# Substitutions in a nanobody directed at a fimbrial usher protein

The surface covered by the nanobody lay mainly across β-strands of a fimbrial outer membrane usher protein from the Klebsiella/Raoultella group, possibly a single domain of it. It combined hydrophobic side chains and accessible backbone with polar residues in the adjoining loops.

Target sequence: MQNNVTIMARQANSQPLPFAASIFDPSGKEIGVVGQGSMMFISDASVQHATVKWSGGQCTVELGKAKSKERVCR

Starting nanobody: EVQLVESGGGLVQPGGSLRLSCAASGYTVGVFMQGWYRQAPGKGREFVAAILRSGSTLYADSVKGRFTISRDNSKNTVYLQMNSLRAEDTAVYYCAAFSRVDHVEPYWGQGTQVTVSS

Modelled complex:
Amino acid sequence: MQNNVTIMARQANSQPLPFAASIFDPSGKEIGVVGQGSMMFISDASVQHATVKWSGGQCTVELGKAKSKERVCR
Amino acid sequence: EVQLVESGGGLVQPGGSLRLSCAASGYTVGVFMQGWYRQAPGKGREFVAAILRSGSTLYADSVKGRFTISRDNSKNTVYLQMNSLRAEDTAVYYCAAFSRVDHVEPYWGQGTQVTVSS
């Protein structure tokens, strides 16, 4: 069951997610990448949280079943 | 040293097809997530497609159903099959390889030009 999704998220300081950052599920498995416009392209939306990682840090986005289009990565 | 070399670009008519190749060296293609990004004239680079280490694939909405990413471990190469091409697909296409947690930025190729014109 493929649950590919595109999610807009920004960091807690309102800065966009870094372009081409990698996205991981809670177990550390890669599930996606950040594209243009702070958009997350994710292969498995069934996970509750996703961690975005880049050279300057990381943050976590809640993916639950909320219908929100924009989320905060903290 | 990791190197990515794209090929297969060219001039094609709308509705046509091209297959891009990304030959990798310095690592085995199944070890990293790999993807394709593109940059149209005067625009920023945008996501096109990715293949995860698991083999799962991701696509931008603008290319779903028309483009297919795949990999061939025996040739250490990642492919992008592009069908039903449109003028808006005109761009330089870049291959990328992503380390999991210990890489600060993706490895990028030099790009291959795709031009779709009538």
């Amino acid at each position: 069951m493929q649950n590919n999704v595109t999610i807009m998220a920004r960091q807690a300081n309102s800065q966009p997610l870094p372009f081409a950052a990698s996205i991981f599920d809670p177990s550390g498995k890669e599930i996606g990448v950040v594209g243009q416009g702070s958009m997350m392209f994710i292969s498995d939306a069934s996970v509750q949280h996703a961690t975005v990682k880049w050279s300057g840090g990381q943050c976590t986005v809640e993916l639950g079943k909320a219908k929100s289009k924009e989320r905060v990565c903290r | 040293e990791v190197q990515l070399v794209e090929s297969g670009g060219g001039l094609v008519q709308p509705g046509g097809s091209l297959r891009l190749s990304c030959a990798a060296s310095g690592y085995t293609v199944g070890v990293f997530m790999q993807g394709w990004y593109r940059q149209a004239p005067g625009k920023g680079r945008e996501f096109v497609a990715a293949i995860l280490r698991s083999g799962s694939t991701l696509y931008a909405d603008s290319v779903k159903g028309r483009f297919t990413i795949s990999r061939d471990n025996s040739k250490n190469t990642v492919y992008l099959q592009m069908n039903s091409l449109r003028a808006e697909d005109t761009a330089v296409y870049y291959c990328a390889a992503f380390s999991r947690v210990d890489h600060v930025e993706p490895y990028w190729g030099q790009g291959t030009q795709v031009t779709v014109s009538s």

All structures were computed, and effects on binding were inferred from the modelled interfaces rather than measured. Residues are numbered sequentially along each chain, not by an antibody scheme.

At the start, nanobody framework residues Tyr37, Arg45, Glu46, Phe47 and Trp108 covered target Phe19, Val33, Val34, Gln36 and Phe41. Of the binding loops, CDR1 and CDR2 lay around target Glu30 to Val33, CDR2 also reached Asn4 and Phe41 to Ser43, and CDR3 met Ala20, Phe24 and Ser55. Each candidate carried substitutions in the nanobody and was compared with its parent, the best design up to that point.

## Leu58 to Met and Pro106 to Arg

Changing Leu58 to Met and Pro106 to Arg gave a much poorer predicted binder. In the parent, CDR2 residue Leu58 rested against target Asn4, Phe41, Ile42 and Ser43, and CDR3 residue Pro106 against Ala20. The candidate could not be placed reliably. Greater flexibility at 58 or a large charged group beside Ala20 might have been responsible.

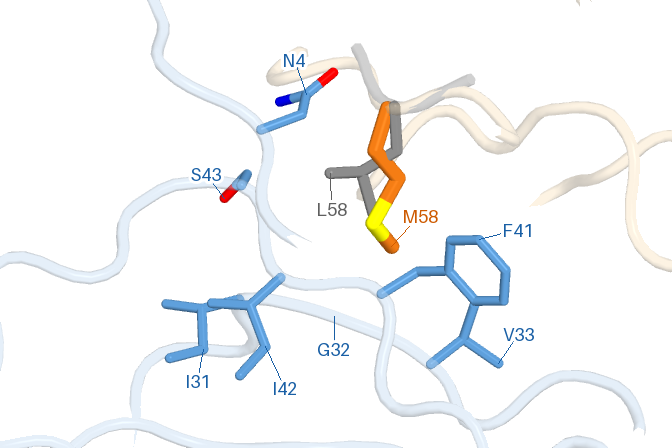
Leu58 to Met near target Asn4, Phe41, Ile42 and Ser43, with the old side chain gray, the new one orange and target residues blue. Dashes in these pictures mark polar contacts in a single prediction; the text follows the consensus of the predictions, so the two can differ.

## Pro106 to Glu

With Pro106 changed to Glu, the candidate ranked lower. Glutamate did not keep the contact with target Ala20, whose methyl group offers nothing to a charge. Nanobody Tyr37 also lost its hydrogen bond to the target's Val34 backbone, suggesting a wider disturbance.

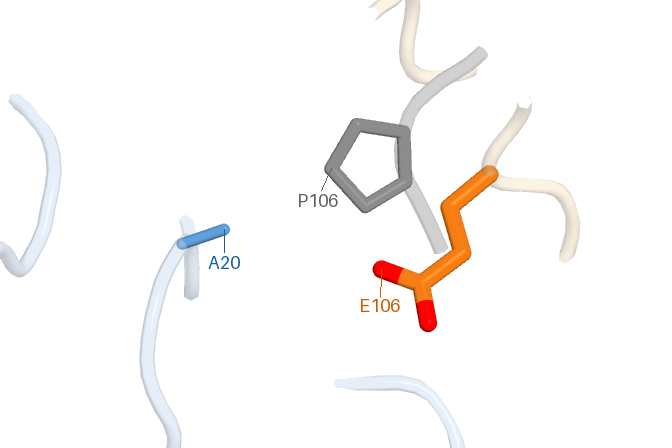
Pro106 to Glu beside target Ala20.

## Leu52 to Gln and Ser99 to Pro

The pairing of Leu52 to Gln with Ser99 to Pro was predicted to diminish binding. In CDR2, Gln52 kept leucine's contact with target Ile31 and added hydrogen bonds to Ser43 and the backbone of Glu30 and Ile31. In CDR3, Pro99 grazed target Ser22 and Glu30, where serine had no lasting contact. However, nanobody Arg53 and Thr57 lost their backbone hydrogen bonds and Arg100 left target Phe24, so the new bonds may merely have displaced existing interactions.

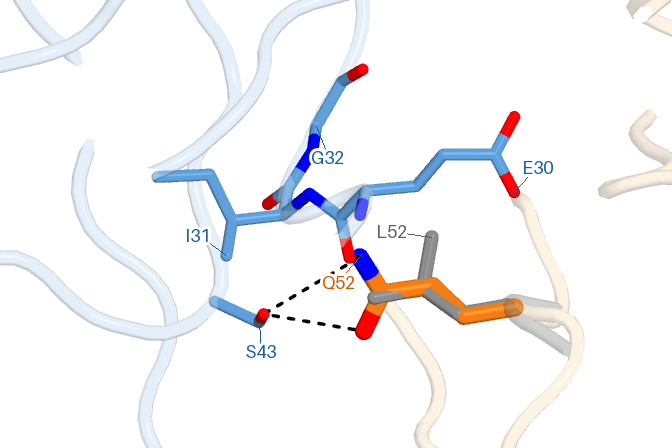
Leu52 to Gln with target Glu30, Ile31, Gly32 and Ser43.

## Leu52 to Gly, Ser56 to Gly and Leu58 to Ile

A large predicted loss followed the CDR2 substitutions Leu52 to Gly, Ser56 to Gly and Leu58 to Ile. No dependable complex emerged. Glycine removed the side chain that had met target Ile31 and the one that had brushed Gln2 and Ser43. The paired glycines may also have loosened the loop, but no substitution could be singled out.

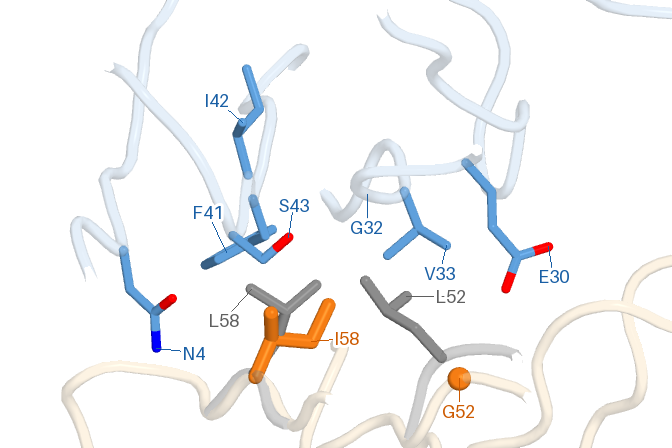
Leu58 to Ile and Leu52 to Gly, overlaid on the parent's pose, near target Asn4, Glu30, Phe41 and Ser43.

## Leu58 to Val

Shortening Leu58 to Val left the ranking essentially unchanged, and the parent was retained. Valine reached the same target residues, Asn4, Phe41, Ile42 and Ser43, so a smaller aliphatic group apparently sufficed. Nearby, nanobody Arg53 traded its backbone hydrogen bond with target Glu30 for a salt bridge, and Tyr59 replaced Thr57 in bonding to target Asn4.

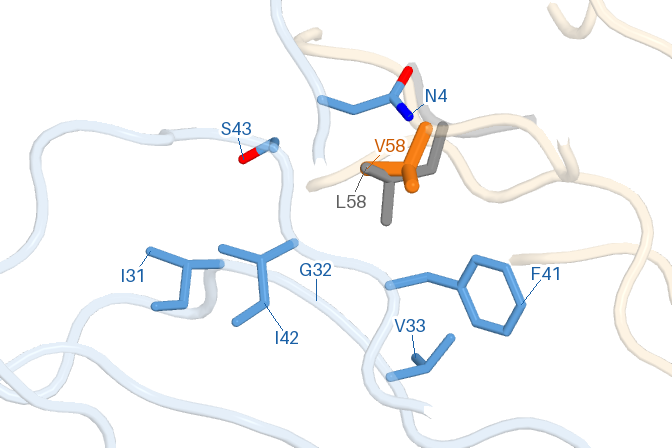
Leu58 to Val among target Asn4, Phe41, Ile42 and Ser43.

## Ser54 to Ile, Thr57 to Gln and Leu58 to Gln

The candidate combining Ser54 to Ile, Thr57 to Gln and Leu58 to Gln ranked far lower. Its position on the target was uncertain. In the parent's CDR2, Ser54 had only skimmed target Lys29, while the Thr57 backbone bonded to Asn4. A polar amide at 58 may have suited target Phe41 and Ile42 poorly, although its effect was not isolated.

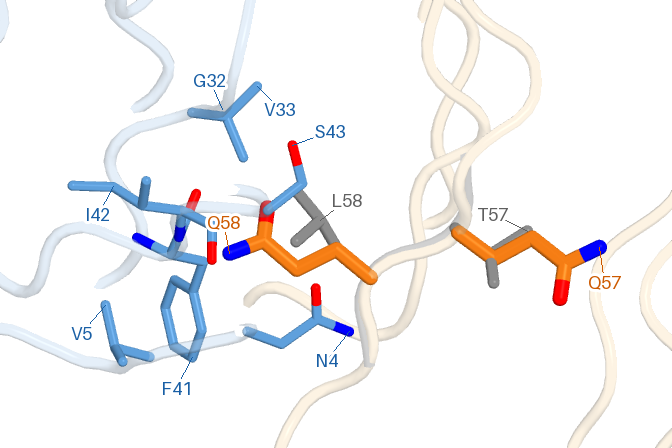
Leu58 to Gln and Thr57 to Gln, overlaid on the parent's pose, near target Asn4, Phe41 and Ile42.

## Met33 to His, Leu52 to Tyr and Arg100 to Val

Together, Met33 to His, Leu52 to Tyr and Arg100 to Val were predicted to diminish binding sharply. Met33, in CDR1, had covered target Glu30, Gly32 and Val33, with Leu52 alongside at Ile31. Arg100, in CDR3, had met target Phe24 and bonded to the Gly28 backbone. The candidate had no credible binding orientation, perhaps because rigid rings at 33 and 52 crowded the same stretch of target.

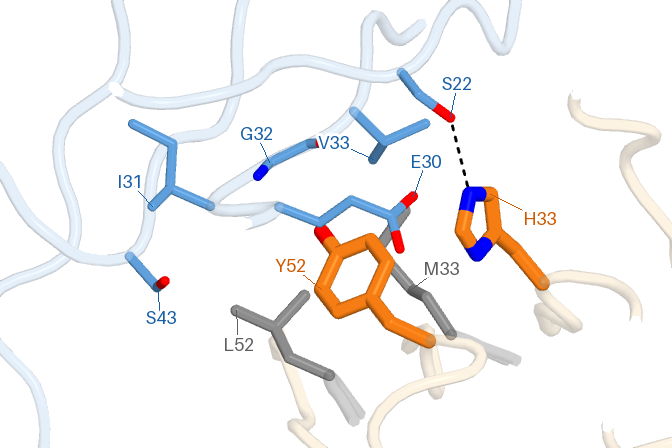
Met33 to His and Leu52 to Tyr near target Glu30, Ile31, Gly32 and Val33.

## Met33 to Gly

Replacing Met33 with Gly produced a better predicted binder, which became the parent. Glycine gave up methionine's packing and only brushed target Glu30. Nanobody Leu52 now reached target Glu30 and Gly32, and Tyr37 reached Ala20, although Phe98 lost Ala20 and Arg100 lost Phe24 and Gly28. Removing the side chain plausibly let its neighbours settle closer to the strands.

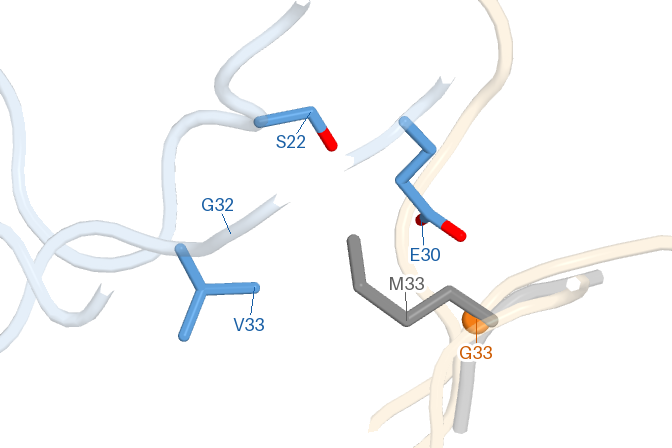
Met33 to Gly near target Ser22, Glu30, Gly32 and Val33.

## Ser56 to Asp and Val104 to Phe

Ser56 to Asp with Val104 to Phe brought a predicted gain, and both were carried forward. Where serine had scarcely reached target Gln2 and Ser43, Asp56 lay against both and hydrogen-bonded to Ser43. In CDR3, valine had met target Trp54 and Ser55, whereas Phe104 spanned Phe24, Lys53 and Trp54. A carboxylate is a good partner for a hydroxyl, and a phenyl ring for aromatic groups and lysine's aliphatic stem, so either could have contributed.

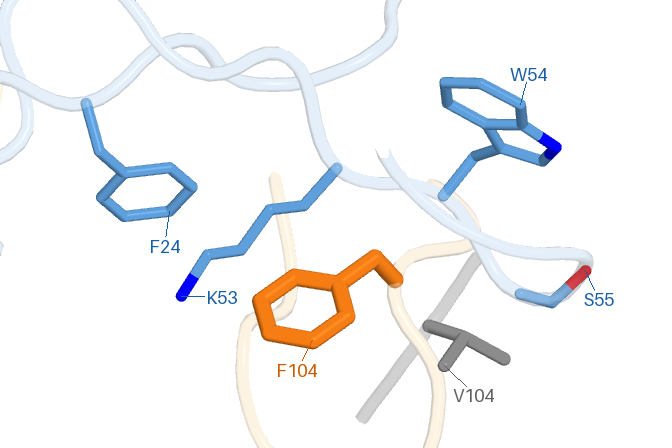
Val104 to Phe with target Phe24, Lys53, Trp54 and Ser55.

## Asp102 to Tyr

Asp102 to Tyr made no appreciable difference to predicted binding and was not kept. Neither residue at this CDR3 position engaged the target consistently, which probably explains the tolerance of such different chemistry.

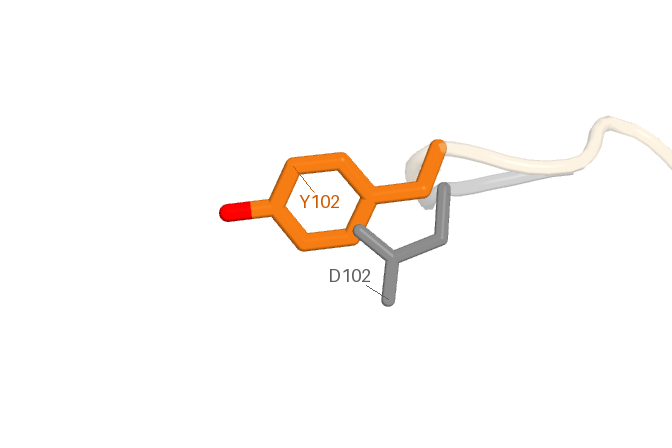
Asp102 to Tyr, with no target residue close enough to be drawn.

## Ser54 to Gly and Phe104 to His

Changing Ser54 to Gly and Phe104 to His resulted in a large predicted loss. Gly54 gave up serine's marginal contact with target Lys29. His104 lost Phe24 and Lys53 and merely grazed Trp54 and Ser55. The smaller, more polar ring seemed the likelier cause, though added flexibility in CDR2 could not be excluded.

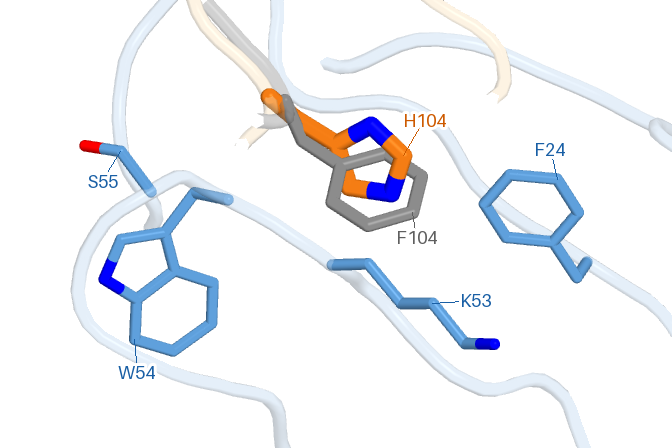
Phe104 to His near target Phe24, Lys53, Trp54 and Ser55.

## Gln34 to Asn, Phe98 to Thr and Asp102 to Tyr

With Gln34 to Asn, Phe98 to Thr and Asp102 to Tyr, the candidate ranked about level with the parent, which stayed in place. Positions 34 (CDR1) and 102 made no persistent target contact before or after. In CDR3, Thr98 lost phenylalanine's contact with target Val33 and only skimmed Ala20 and Ser22, and framework Tyr37 lost its bond to Val34. Nanobody Ala50 moved against Val33, possibly compensating.

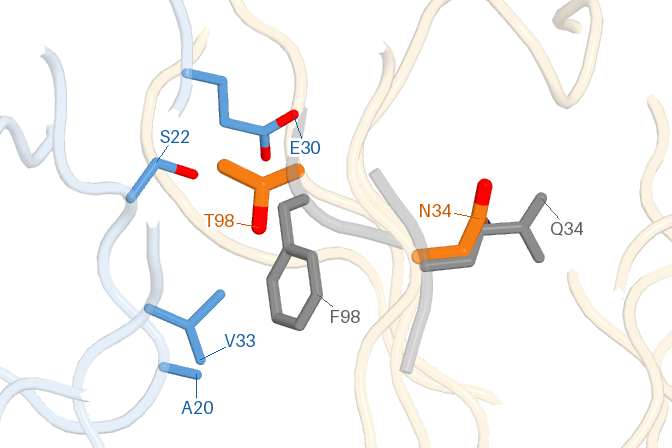
Phe98 to Thr and Gln34 to Asn near target Ala20, Ser22, Glu30 and Val33.

## Glu105 to Arg

The charge reversal Glu105 to Arg was neutral for predicted binding and was not adopted. Glutamate, in CDR3, had touched and hydrogen-bonded to target Ser55, whereas arginine found no stable partner. That bond apparently contributed little, as is common for exposed polar contacts that compete with water.

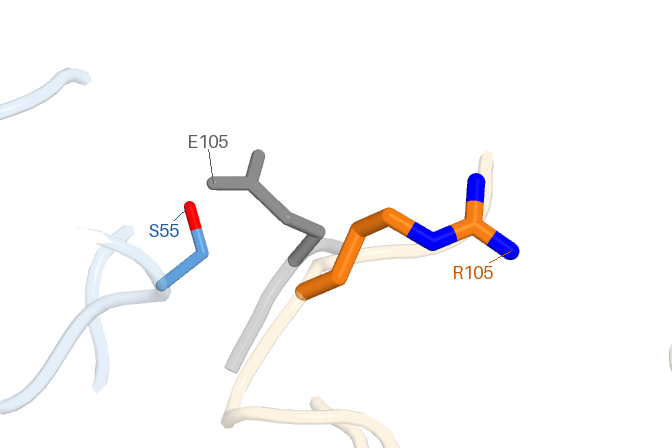
Glu105 to Arg beside target Ser55.

## Arg100 to Val, Phe104 to Tyr and Pro106 to Thr

The CDR3 substitutions Arg100 to Val, Phe104 to Tyr and Pro106 to Thr were predicted to boost binding, and this candidate became the parent. Val100 supplied a hydrophobic contact with target Phe24, where arginine had become disengaged. Tyr104 preserved the contacts with Phe24, Lys53 and Trp54. Thr106 stayed against Ala20 and added a hydrogen bond to its backbone, which proline cannot donate. Nanobody Phe98 also regained Ala20. The gain could not be assigned to one substitution, but it suggested that Val100 alone had not caused the earlier loss alongside His33 and Tyr52.

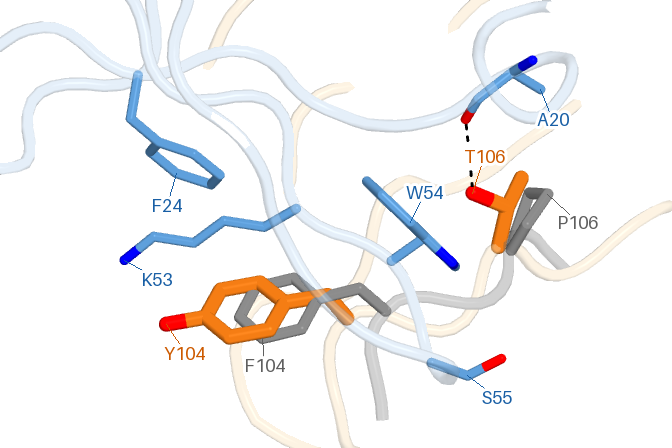
Phe104 to Tyr and Pro106 to Thr with target Ala20, Phe24, Lys53 and Trp54.

## Leu58 to Phe

Enlarging Leu58 to Phe yielded a far poorer predicted binder. The ring kept leucine's target partners and added Gly32. However, nanobody Arg53 no longer rested against target Glu30, and His103 lost its contact and backbone hydrogen bond with Ser55, a bond that Tyr104 took over. The extra bulk may have shifted the whole nanobody, though the contacts did not fully explain so large a loss.

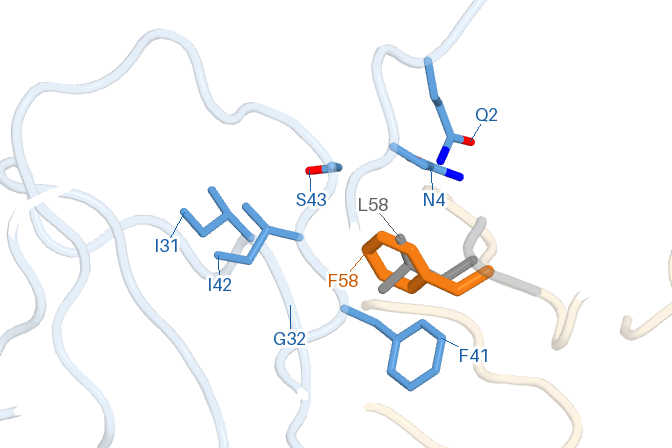
Leu58 to Phe among target Asn4, Gly32, Phe41, Ile42 and Ser43.

## Ala50 to Phe, His103 to Lys and Thr106 to Val

The combination of Ala50 to Phe, His103 to Lys and Thr106 to Val ranked much lower. In CDR2, Phe50 pressed against target Val33, which alanine had scarcely reached. In CDR3, Lys103 lost histidine's backbone hydrogen bond with target Ser55, and Val106 still touched Ala20 but no longer bonded to it. Framework Tyr37 lost both Ala20 and its bond to Val34. Crowding at 50 and the missing hydrogen bonds were each plausible causes.

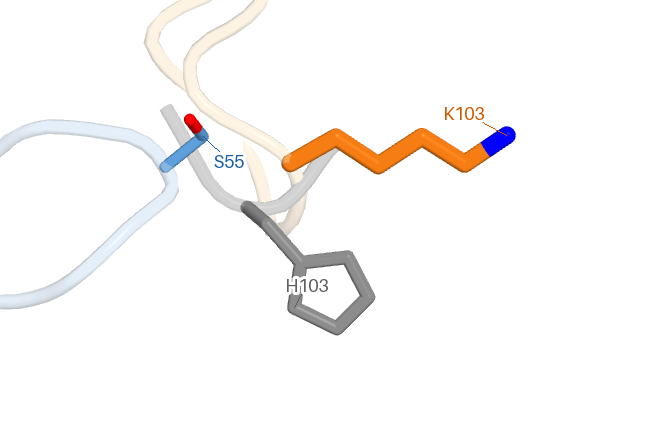
His103 to Lys beside target Ser55.

## The resulting design

The best design differed from the start by Met33 to Gly, Ser56 to Asp, Arg100 to Val, Val104 to Tyr and Pro106 to Thr. It ranked far higher than the starting nanobody, and its interface was predicted with confidence.

Final nanobody: EVQLVESGGGLVQPGGSLRLSCAASGYTVGVFGQGWYRQAPGKGREFVAAILRSGDTLYADSVKGRFTISRDNSKNTVYLQMNSLRAEDTAVYYCAAFSVVDHYETYWGQGTQVTVSS

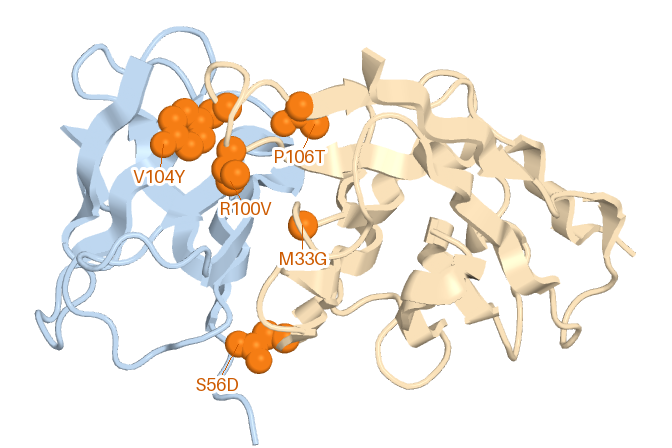
The final complex, with the target pale blue, the nanobody pale orange and side chains that differ from the start as orange spheres.

## What the predictions favored at this surface

The modelled interface rested on nanobody framework aromatics, which were never varied: Tyr37 and Trp108 over target Phe19 and Ala20, and Phe47 over Val33 and Phe41. In CDR1 and CDR2, the predictions favored Gly at 33, leaving room for Leu52 along target Glu30 to Gly32, and Leu or Val at 58 against Phe41 and Ile42. Asp56, bonded to target Ser43, accompanied a gain.

In CDR3, the favored designs combined Phe or Tyr at 104 against target Phe24, Lys53 and Trp54 with a small hydrophobic residue at 100 and Thr106 bonded to the Ala20 backbone. His103 held target Ser55 through a backbone hydrogen bond, while positions 102 and 105 tolerated the changes tried.

The predictions argued most directly against Phe at 58 and Glu at 106. Bulky rings at 33, 50 or 52 and His at 104 were also suspect, though tested only in combination. Additional contacts were no guarantee of a predicted gain, particularly when established hydrogen bonds were lost elsewhere.